A binder for this site on a bacterial DUF5615 domain-containing protein faced a problem of mixed chemistry. Exposed leucines, an alanine and aromatic rings sat among acidic and basic side chains, so covering the greasy surface also meant accommodating the charges around it.

Target sequence: MKLLFDENLSPKLVAALIDAFPGSAHVDRIGLGGESDHAVWEYAKHHGYTLVSKDSDFYDKSALLGYPPKVIWIRRGNCSNRHIQLLLRNKVDGIREFHDNPELSFLQIL

Starting minibinder, 68 residues: MKEFLERLMKGEKFKTKEEIEEALIKNFKEIISYYAKENGKDELSPADLKEIRKDVKEFIEEKIKEIQ

Predicted complex (target, then binder):
Amino acid sequence: MKLLFDENLSPKLVAALIDAFPGSAHVDRIGLGGESDHAVWEYAKHHGYTLVSKDSDFYDKSALLGYPPKVIWIRRGNCSNRHIQLLLRNKVDGIREFHDNPELSFLQIL
Amino acid sequence: MKEFLERLMKGEKFKTKEEIEEALIKNFKEIISYYAKENGKDELSPADLKEIRKDVKEFIEEKIKEIQ
């Protein structure tokens, strides 16, 4: 599974998590930095990404519209990029279970 | 749910599927609250969300027909 990191997350997460989530990208790297939530959503949908964001707007889309794309909502507020990296690494198995579960469209990480 | 969504979107004119989806998402809390109240639930399960999505999908499909 591959992740698309929203602009509110560090682009360094791509390299830092390449062993766990190969093929991941950041919106700035693919030219979507500053684009609308709809543009990011549609890109993830058509390219097979799971969206990772701190933004509640992708959660609302996921709840009403379902997947694809699946959404991971990181609800931790004032968290460093280092802490987000460790959080995602520590939850790799849970994230993979979520990805494989056809009944779930979003995952909240508190 | 259909009558609620029609009432919620009364007077709206949509040019694209995206506009319909954005209007629904803008009213996310109202839609969730309506379903929870009508079904006597304090919290929604994945199965409840699937039912809401089915109703939302049907509503979108009907509104797309009205675009042209």

All structures and binding outcomes here were computed predictions, not measurements. Each design changed only the binder and was compared with the reference, meaning the best design up to that point.

Upon L49Y, the complex was predicted to form more readily, and this design became the reference. Leu49, in the binder's third helix, had rested against the target's Phe106. Tyrosine kept that contact, reached target Ala63 and hydrogen-bonded to target Tyr59. The larger ring probably covered this partly aromatic patch more fully.

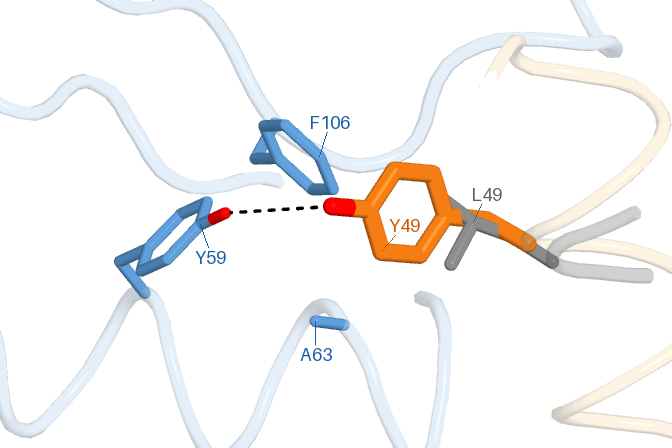
L49Y beside target Tyr59, Ala63 and Phe106, with the old side chain gray, the new one orange and target residues blue. These views use one predicted model apiece and draw its polar contacts as dashes; the text goes by what most predictions agree on, which may be fewer bonds.

With E18Q+F28R+E43K+R53A applied, predicted binding was reduced, and the reference stood. In the second helix, Phe28 had covered the target's Tyr59, Asp60, Ala63 and Leu64, whereas arginine met only Asp60, forming a salt bridge. Binder Arg53 had lain along target Ala63 to Gly66 and hydrogen-bonded to Ser105, but alanine touched just Leu65. The binder's Tyr49 also lost its hydrogen bond. The new ion pair may not have repaid these losses.

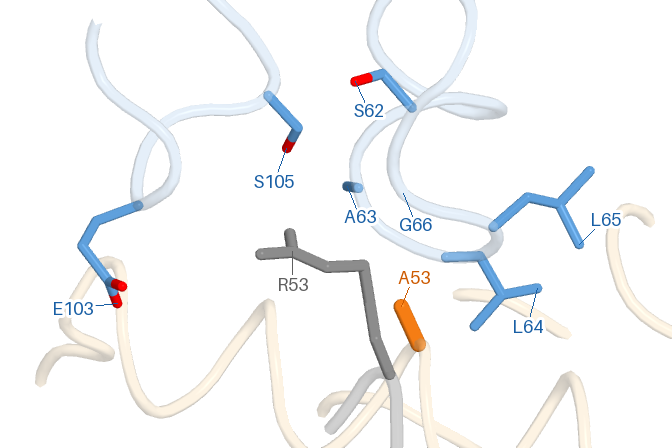
R53A with target Ser62 to Gly66, Glu103 and Ser105.

For the E22D+I25V+F28K+R53A variant, the modelled interface bound better, making it the new reference. Lys28 formed a salt bridge with target Asp60 while still lying against Leu64, and Val25 touched both Asp60 and Lys61 of the target, where isoleucine had touched only Lys61. Binder Lys57 gained a hydrogen bond to the target's Leu65 backbone. The previous design shared R53A, the salt bridge and the loss of Tyr49's hydrogen bond, so the difference perhaps lay in these additional contacts.

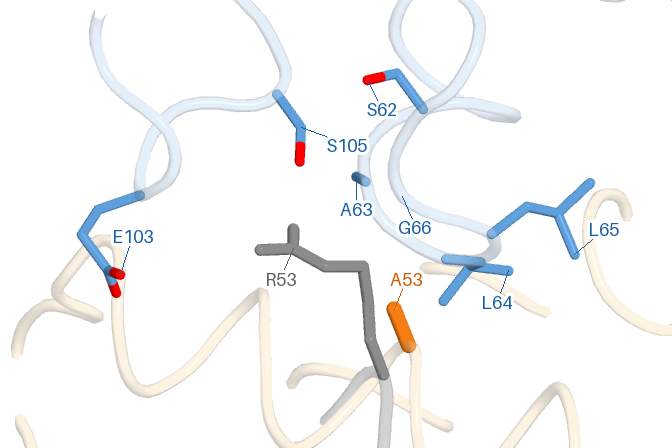
R53A near target Ala63, Leu64, Leu65, Gly66 and Ser105.

With K28P introduced, predicted affinity fell sharply, and the design was dropped. No reliable bound arrangement emerged. Proline could not pair with target Asp60 as lysine had, and, lacking a backbone NH, it probably disrupted the second helix too.

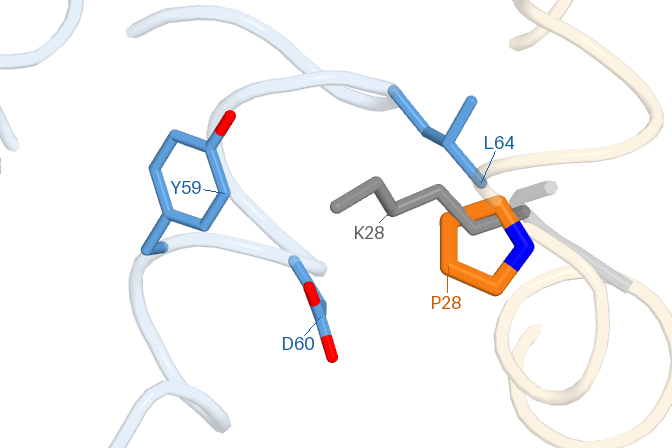
K28P, laid onto the earlier design's pose, with target Tyr59, Asp60 and Leu64.

Upon Y49M, the complex was expected to form less readily, so tyrosine stayed. Methionine still reached target Ala63 but missed Phe106, and binder Ala53 came away from target Leu65. A flexible chain seemed a poor replacement for a broad ring here.

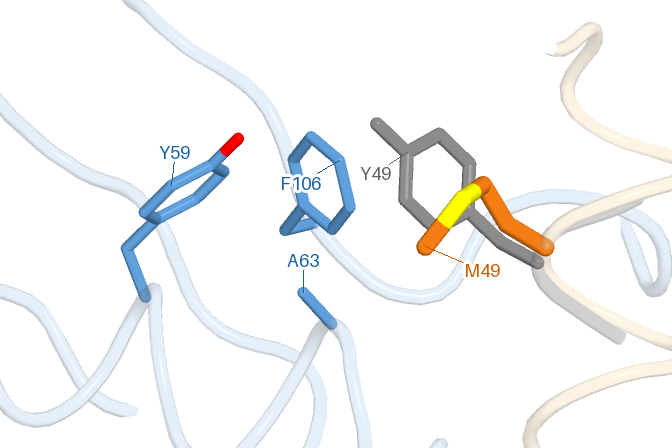
Y49M with target Tyr59, Ala63 and Phe106.

With E18A+I31M+Y49P+A53I applied, binding was presumably much reduced, and none of these was kept. The original side chains had touched the target's His38, Leu64, Ala63, Phe106 and Leu65, but the variant could not be placed with confidence. Replacing Tyr49 with a helix-breaking proline was a likely cause, although it was not tested alone.

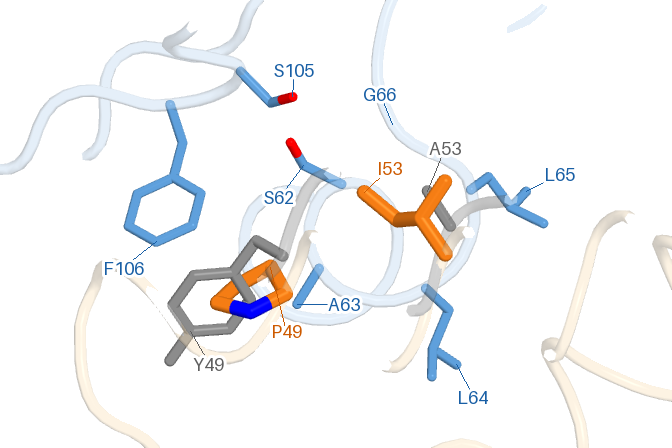
A53I and Y49P with target Ser62 to Gly66, Ser105 and Phe106.

For the K28E+I52V+K57D variant, the interface was predicted to bind worse, leaving the reference unchanged. Glu28 put a negative charge beside target Asp60, turning an attraction into a likely repulsion. Asp57 lost lysine's hydrogen bond to the target's Leu65 backbone, while binder position 52 remained marginal. Either charge reversal could have been costly.

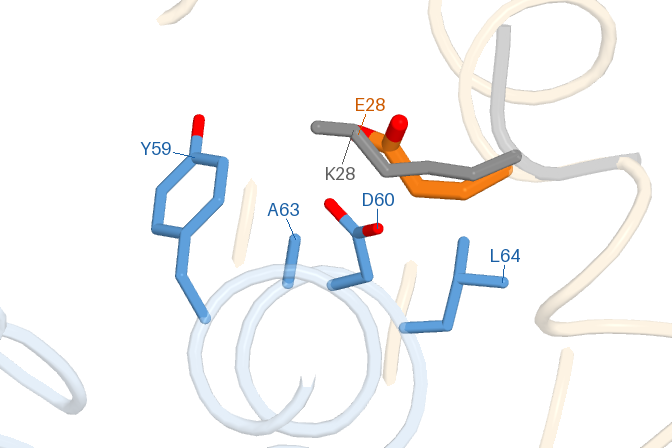
K28E with target Tyr59, Asp60, Ala63 and Leu64.

With E18P introduced, computed affinity held about steady, and the reference was retained. Proline leaned on target His38 as glutamate had. Position 18 lay near the start of the second helix, where proline is generally easier to accommodate, and its charge appeared dispensable.

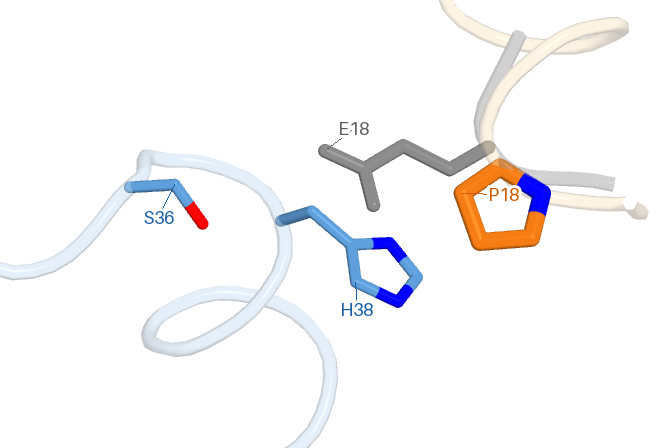
E18P with target Ser36 and His38.

Upon E18Q+K50A+V56A, the modelled complex formed less readily, and the design was set aside. Gln18 stayed on target His38, but Ala50 gave up lysine's salt bridge to target Glu103, and Ala56 only grazed target Leu64. The binder's Ala53 and Lys57 also lost their hold on target Leu65. The missing ion pair was a plausible contributor.

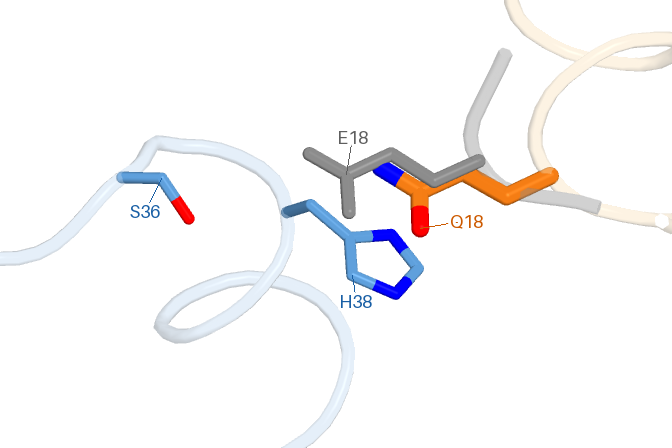
E18Q with target Ser36 and His38.

With I32H+K37R+S45T+D55L applied, predicted binding was enhanced, and all four passed into the reference. Ile32 had sat against target Leu64. Histidine instead lay on Ala63 and hydrogen-bonded to its backbone, a polar contact that isoleucine's side chain cannot make. Binder Val56 settled onto target Leu64 as Lys28 left it. The other three substitutions made no lasting target contact, so His32 offered the most visible explanation, though they might have helped through the fold.

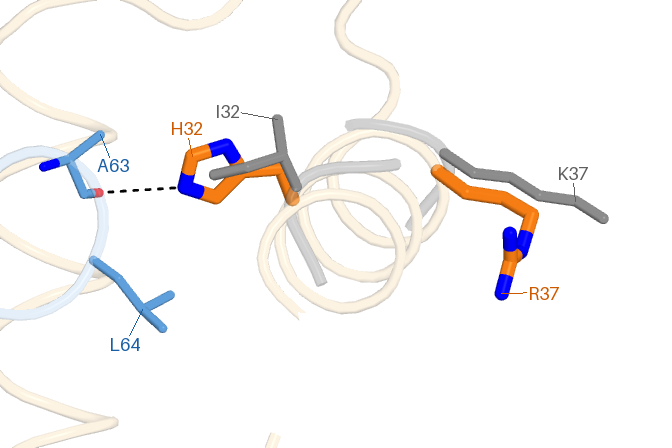
I32H and K37R, with target Ala63 and Leu64.

For the K17Q+E21Q+Y49F+I60F variant, the computed interface bound worse, so it was not carried forward. The glutamines removed like-charge pairings with target Lys45 and Glu42, with Gln17 touching target His38 and Gln21 hydrogen-bonding to target Lys61. Phe49 kept tyrosine's packing partners, and Phe60 lost a faint touch on target Leu65. These mostly favorable-looking contacts did not explain the result.

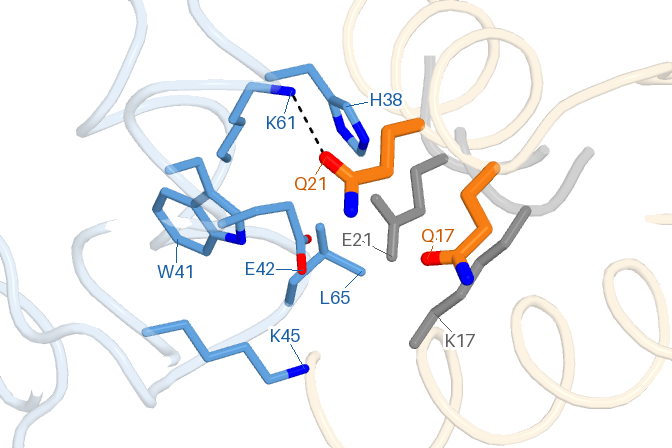
E21Q and K17Q with target His38, Trp41, Glu42, Lys45, Lys61 and Leu65.

With K50F introduced, predicted affinity fell, and lysine was kept. Phenylalanine still lay against target Glu103 but could not form the salt bridge, and binder Lys57 lost its hydrogen bond to target Leu65. Together with the design containing K50A, this suggested that position 50 benefited from charge more than bulk.

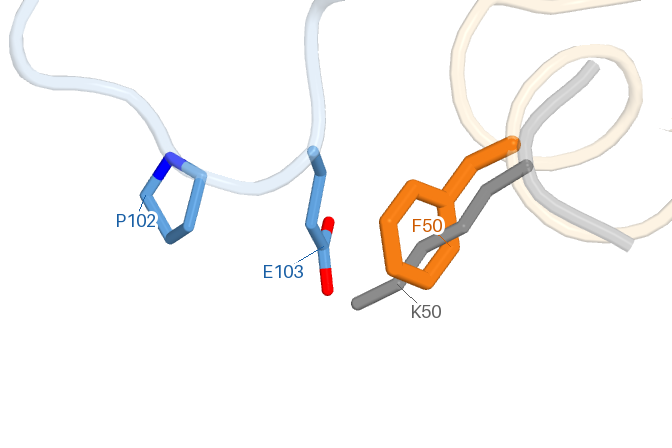
K50F with target Pro102 and Glu103.

Upon V56A+K57H+I67M, the complex was predicted to form more readily, giving a new reference. His57 kept the hydrogen bond to the target's Leu65 backbone, though not lysine's further one to Tyr67. Ala56 only brushed target Leu64 and Leu65, and Met67 stayed clear of the target. Binder Val25 now reached target Leu65, hinting at closer seating, but no single substitution could be credited.

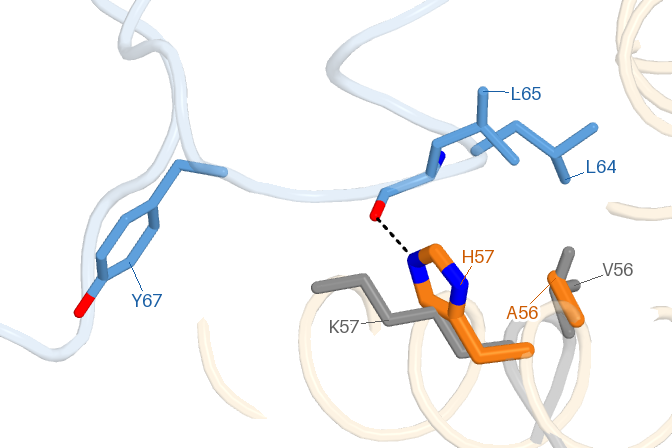
K57H and V56A with target Leu64, Leu65 and Tyr67.

With K28F+H32T+L55D applied, binding was presumably greatly reduced, and the reference held. Phe28 regained its broad coverage of target Tyr59, Asp60, Ala63 and Leu64, but the salt bridge disappeared. Thr32 lost histidine's hold on target Ala63, binder Val25 left target Asp60 and Leu65, and position 55 remained out of contact. Extra nonpolar coverage apparently could not make up for these losses.

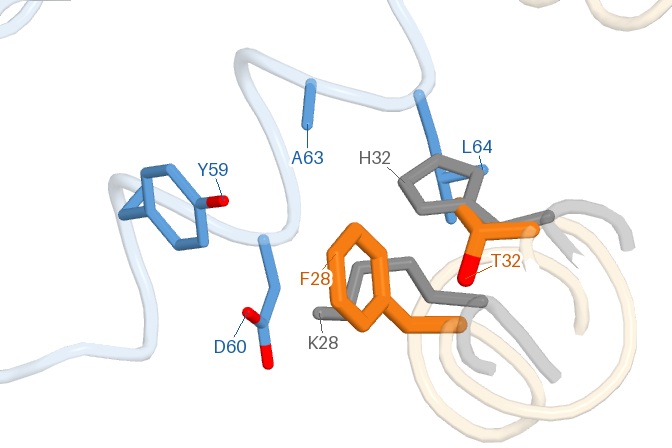
K28F and H32T with target Tyr59, Asp60, Ala63 and Leu64.

For the E18T variant, the modelled interface bound much as before, and glutamate stayed. Threonine touched target His38 just as glutamate and proline had, again suggesting an undemanding position.

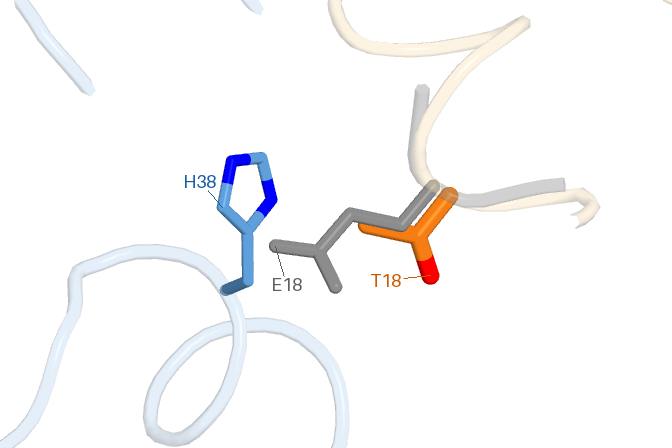
E18T with target His38.

With A56H introduced, expected affinity fell, so alanine remained. Histidine pressed on target Leu64 and hydrogen-bonded to its backbone, and binder Glu21 gained a salt bridge with target Lys61. However, binder His32 lost its bond to target Ala63, and Val25 withdrew from target Asp60 and Leu65. The larger residue probably shifted the binder at the expense of more useful contacts.

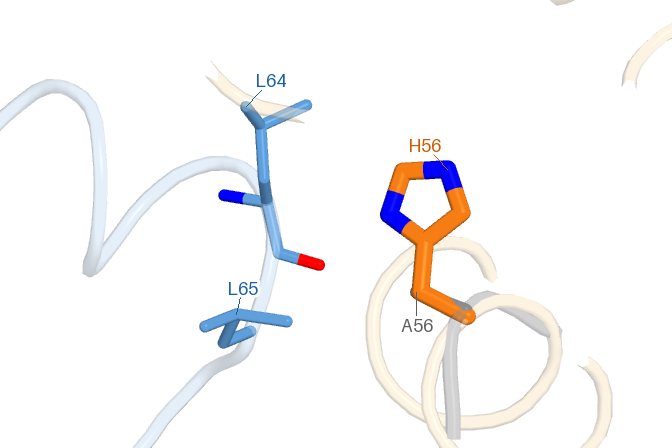
A56H with target Leu64 and Leu65.

Upon F14L+E18Q+H57N, the predicted complex formed about as readily, and the reference was unchanged. Binder position 14 sat in a loop without steady target contact, and Gln18 stayed on target His38. Asn57 preserved the hydrogen bond to the target's Leu65 backbone, suggesting that a suitable donor mattered more than the ring.

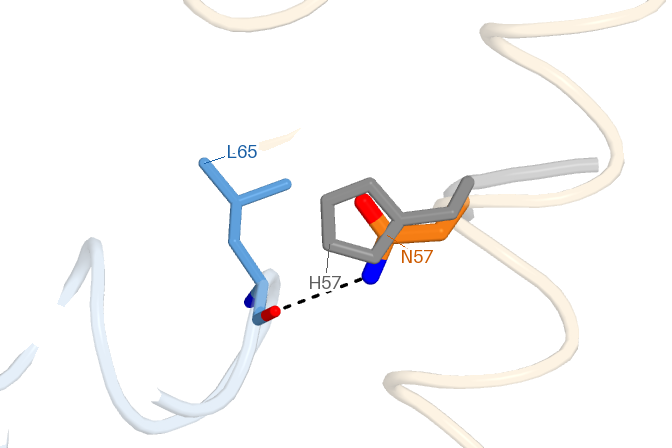
H57N with target Leu65.

With D22E+V25Q+K28Y+Y49M applied, modelled binding was strongly reduced, and the design was discarded. Gln25 kept only Lys61 among valine's target partners. Tyr28 lay on target Asp60, Ala63 and Leu64 without a salt bridge, Met49 missed target Phe106, and Glu22 lost a slight touch on target Lys61. Y49M had already been unfavorable alone, and the other losses likely added to it.

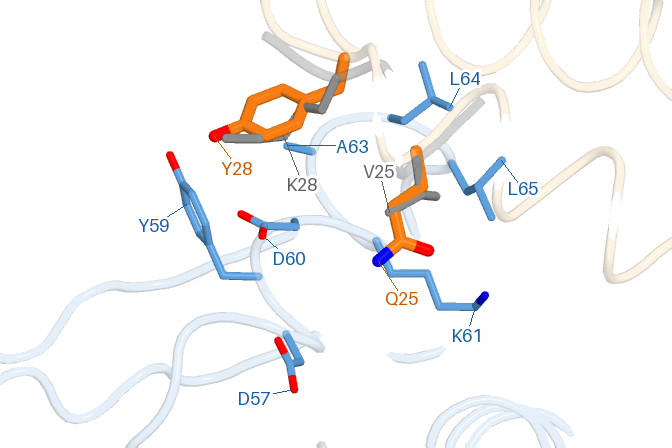
V25Q and K28Y with target Asp57, Tyr59, Asp60, Lys61, Ala63, Leu64 and Leu65.

For the E18Q+H32K+A53P+A56V variant, the interface was predicted to bind far worse, and the reference stood. Gln18 added a hydrogen bond to target His38, but Lys32 abandoned target Ala63 and merely grazed Tyr59. Pro53 touched target Leu64 to Gly66, more than alanine had, yet probably strained the third helix. Val56 remained peripheral, and binder Val25 lost target Leu65.

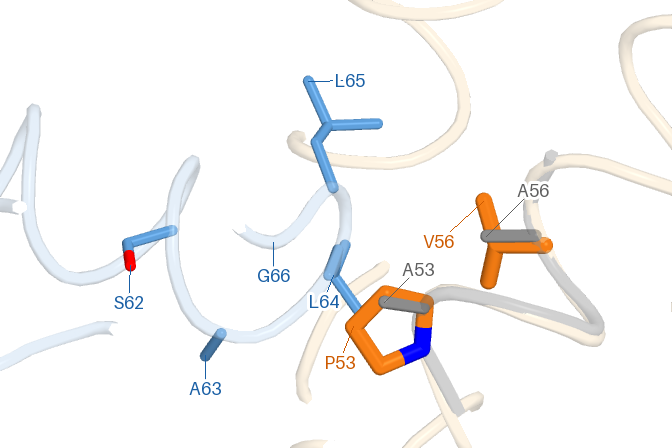
A53P and A56V with target Ser62 to Gly66.

The best design overall was therefore the one completed by V56A+K57H+I67M. It carried E22D+I25V+F28K+I32H+K37R+S45T+L49Y+R53A+D55L+V56A+K57H+I67M relative to the start, and was predicted to bind far better, with a confidently modelled interface.

Final sequence: MKEFLERLMKGEKFKTKEEIEDALVKNKKEIHSYYARENGKDELTPADYKEIAKLAHEFIEEKIKEMQ

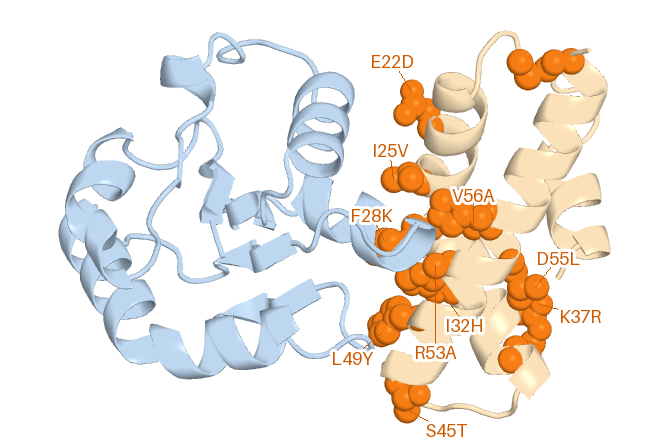
The whole final complex, with the target pale blue, the binder pale orange and side chains that differ from the start as orange spheres.

For this target, the predictions favored nonpolar coverage of Ala63, Leu64 and Leu65, supplied by the binder's Leu24, Val25, Ile31 and Ala53. Tyrosine at binder position 49 bridged target Ala63 and Phe106, with Pro46 on target Leu104 nearby. Around that core, they favored lysines at binder positions 28 and 50, facing target Asp60 and Glu103, and hydrogen bonds to the target backbone from His32 and from histidine or asparagine at 57. A small residue suited position 56, while position 18 tolerated variety.

The predictions disfavored methionine at binder position 49, phenylalanine at 50, histidine at 56 and proline at 28. Less certainly, since they came in combinations, they argued against proline at 49 or 53, acids at 28 or 57, aromatic replacements for Lys28, and giving up Val25 or His32.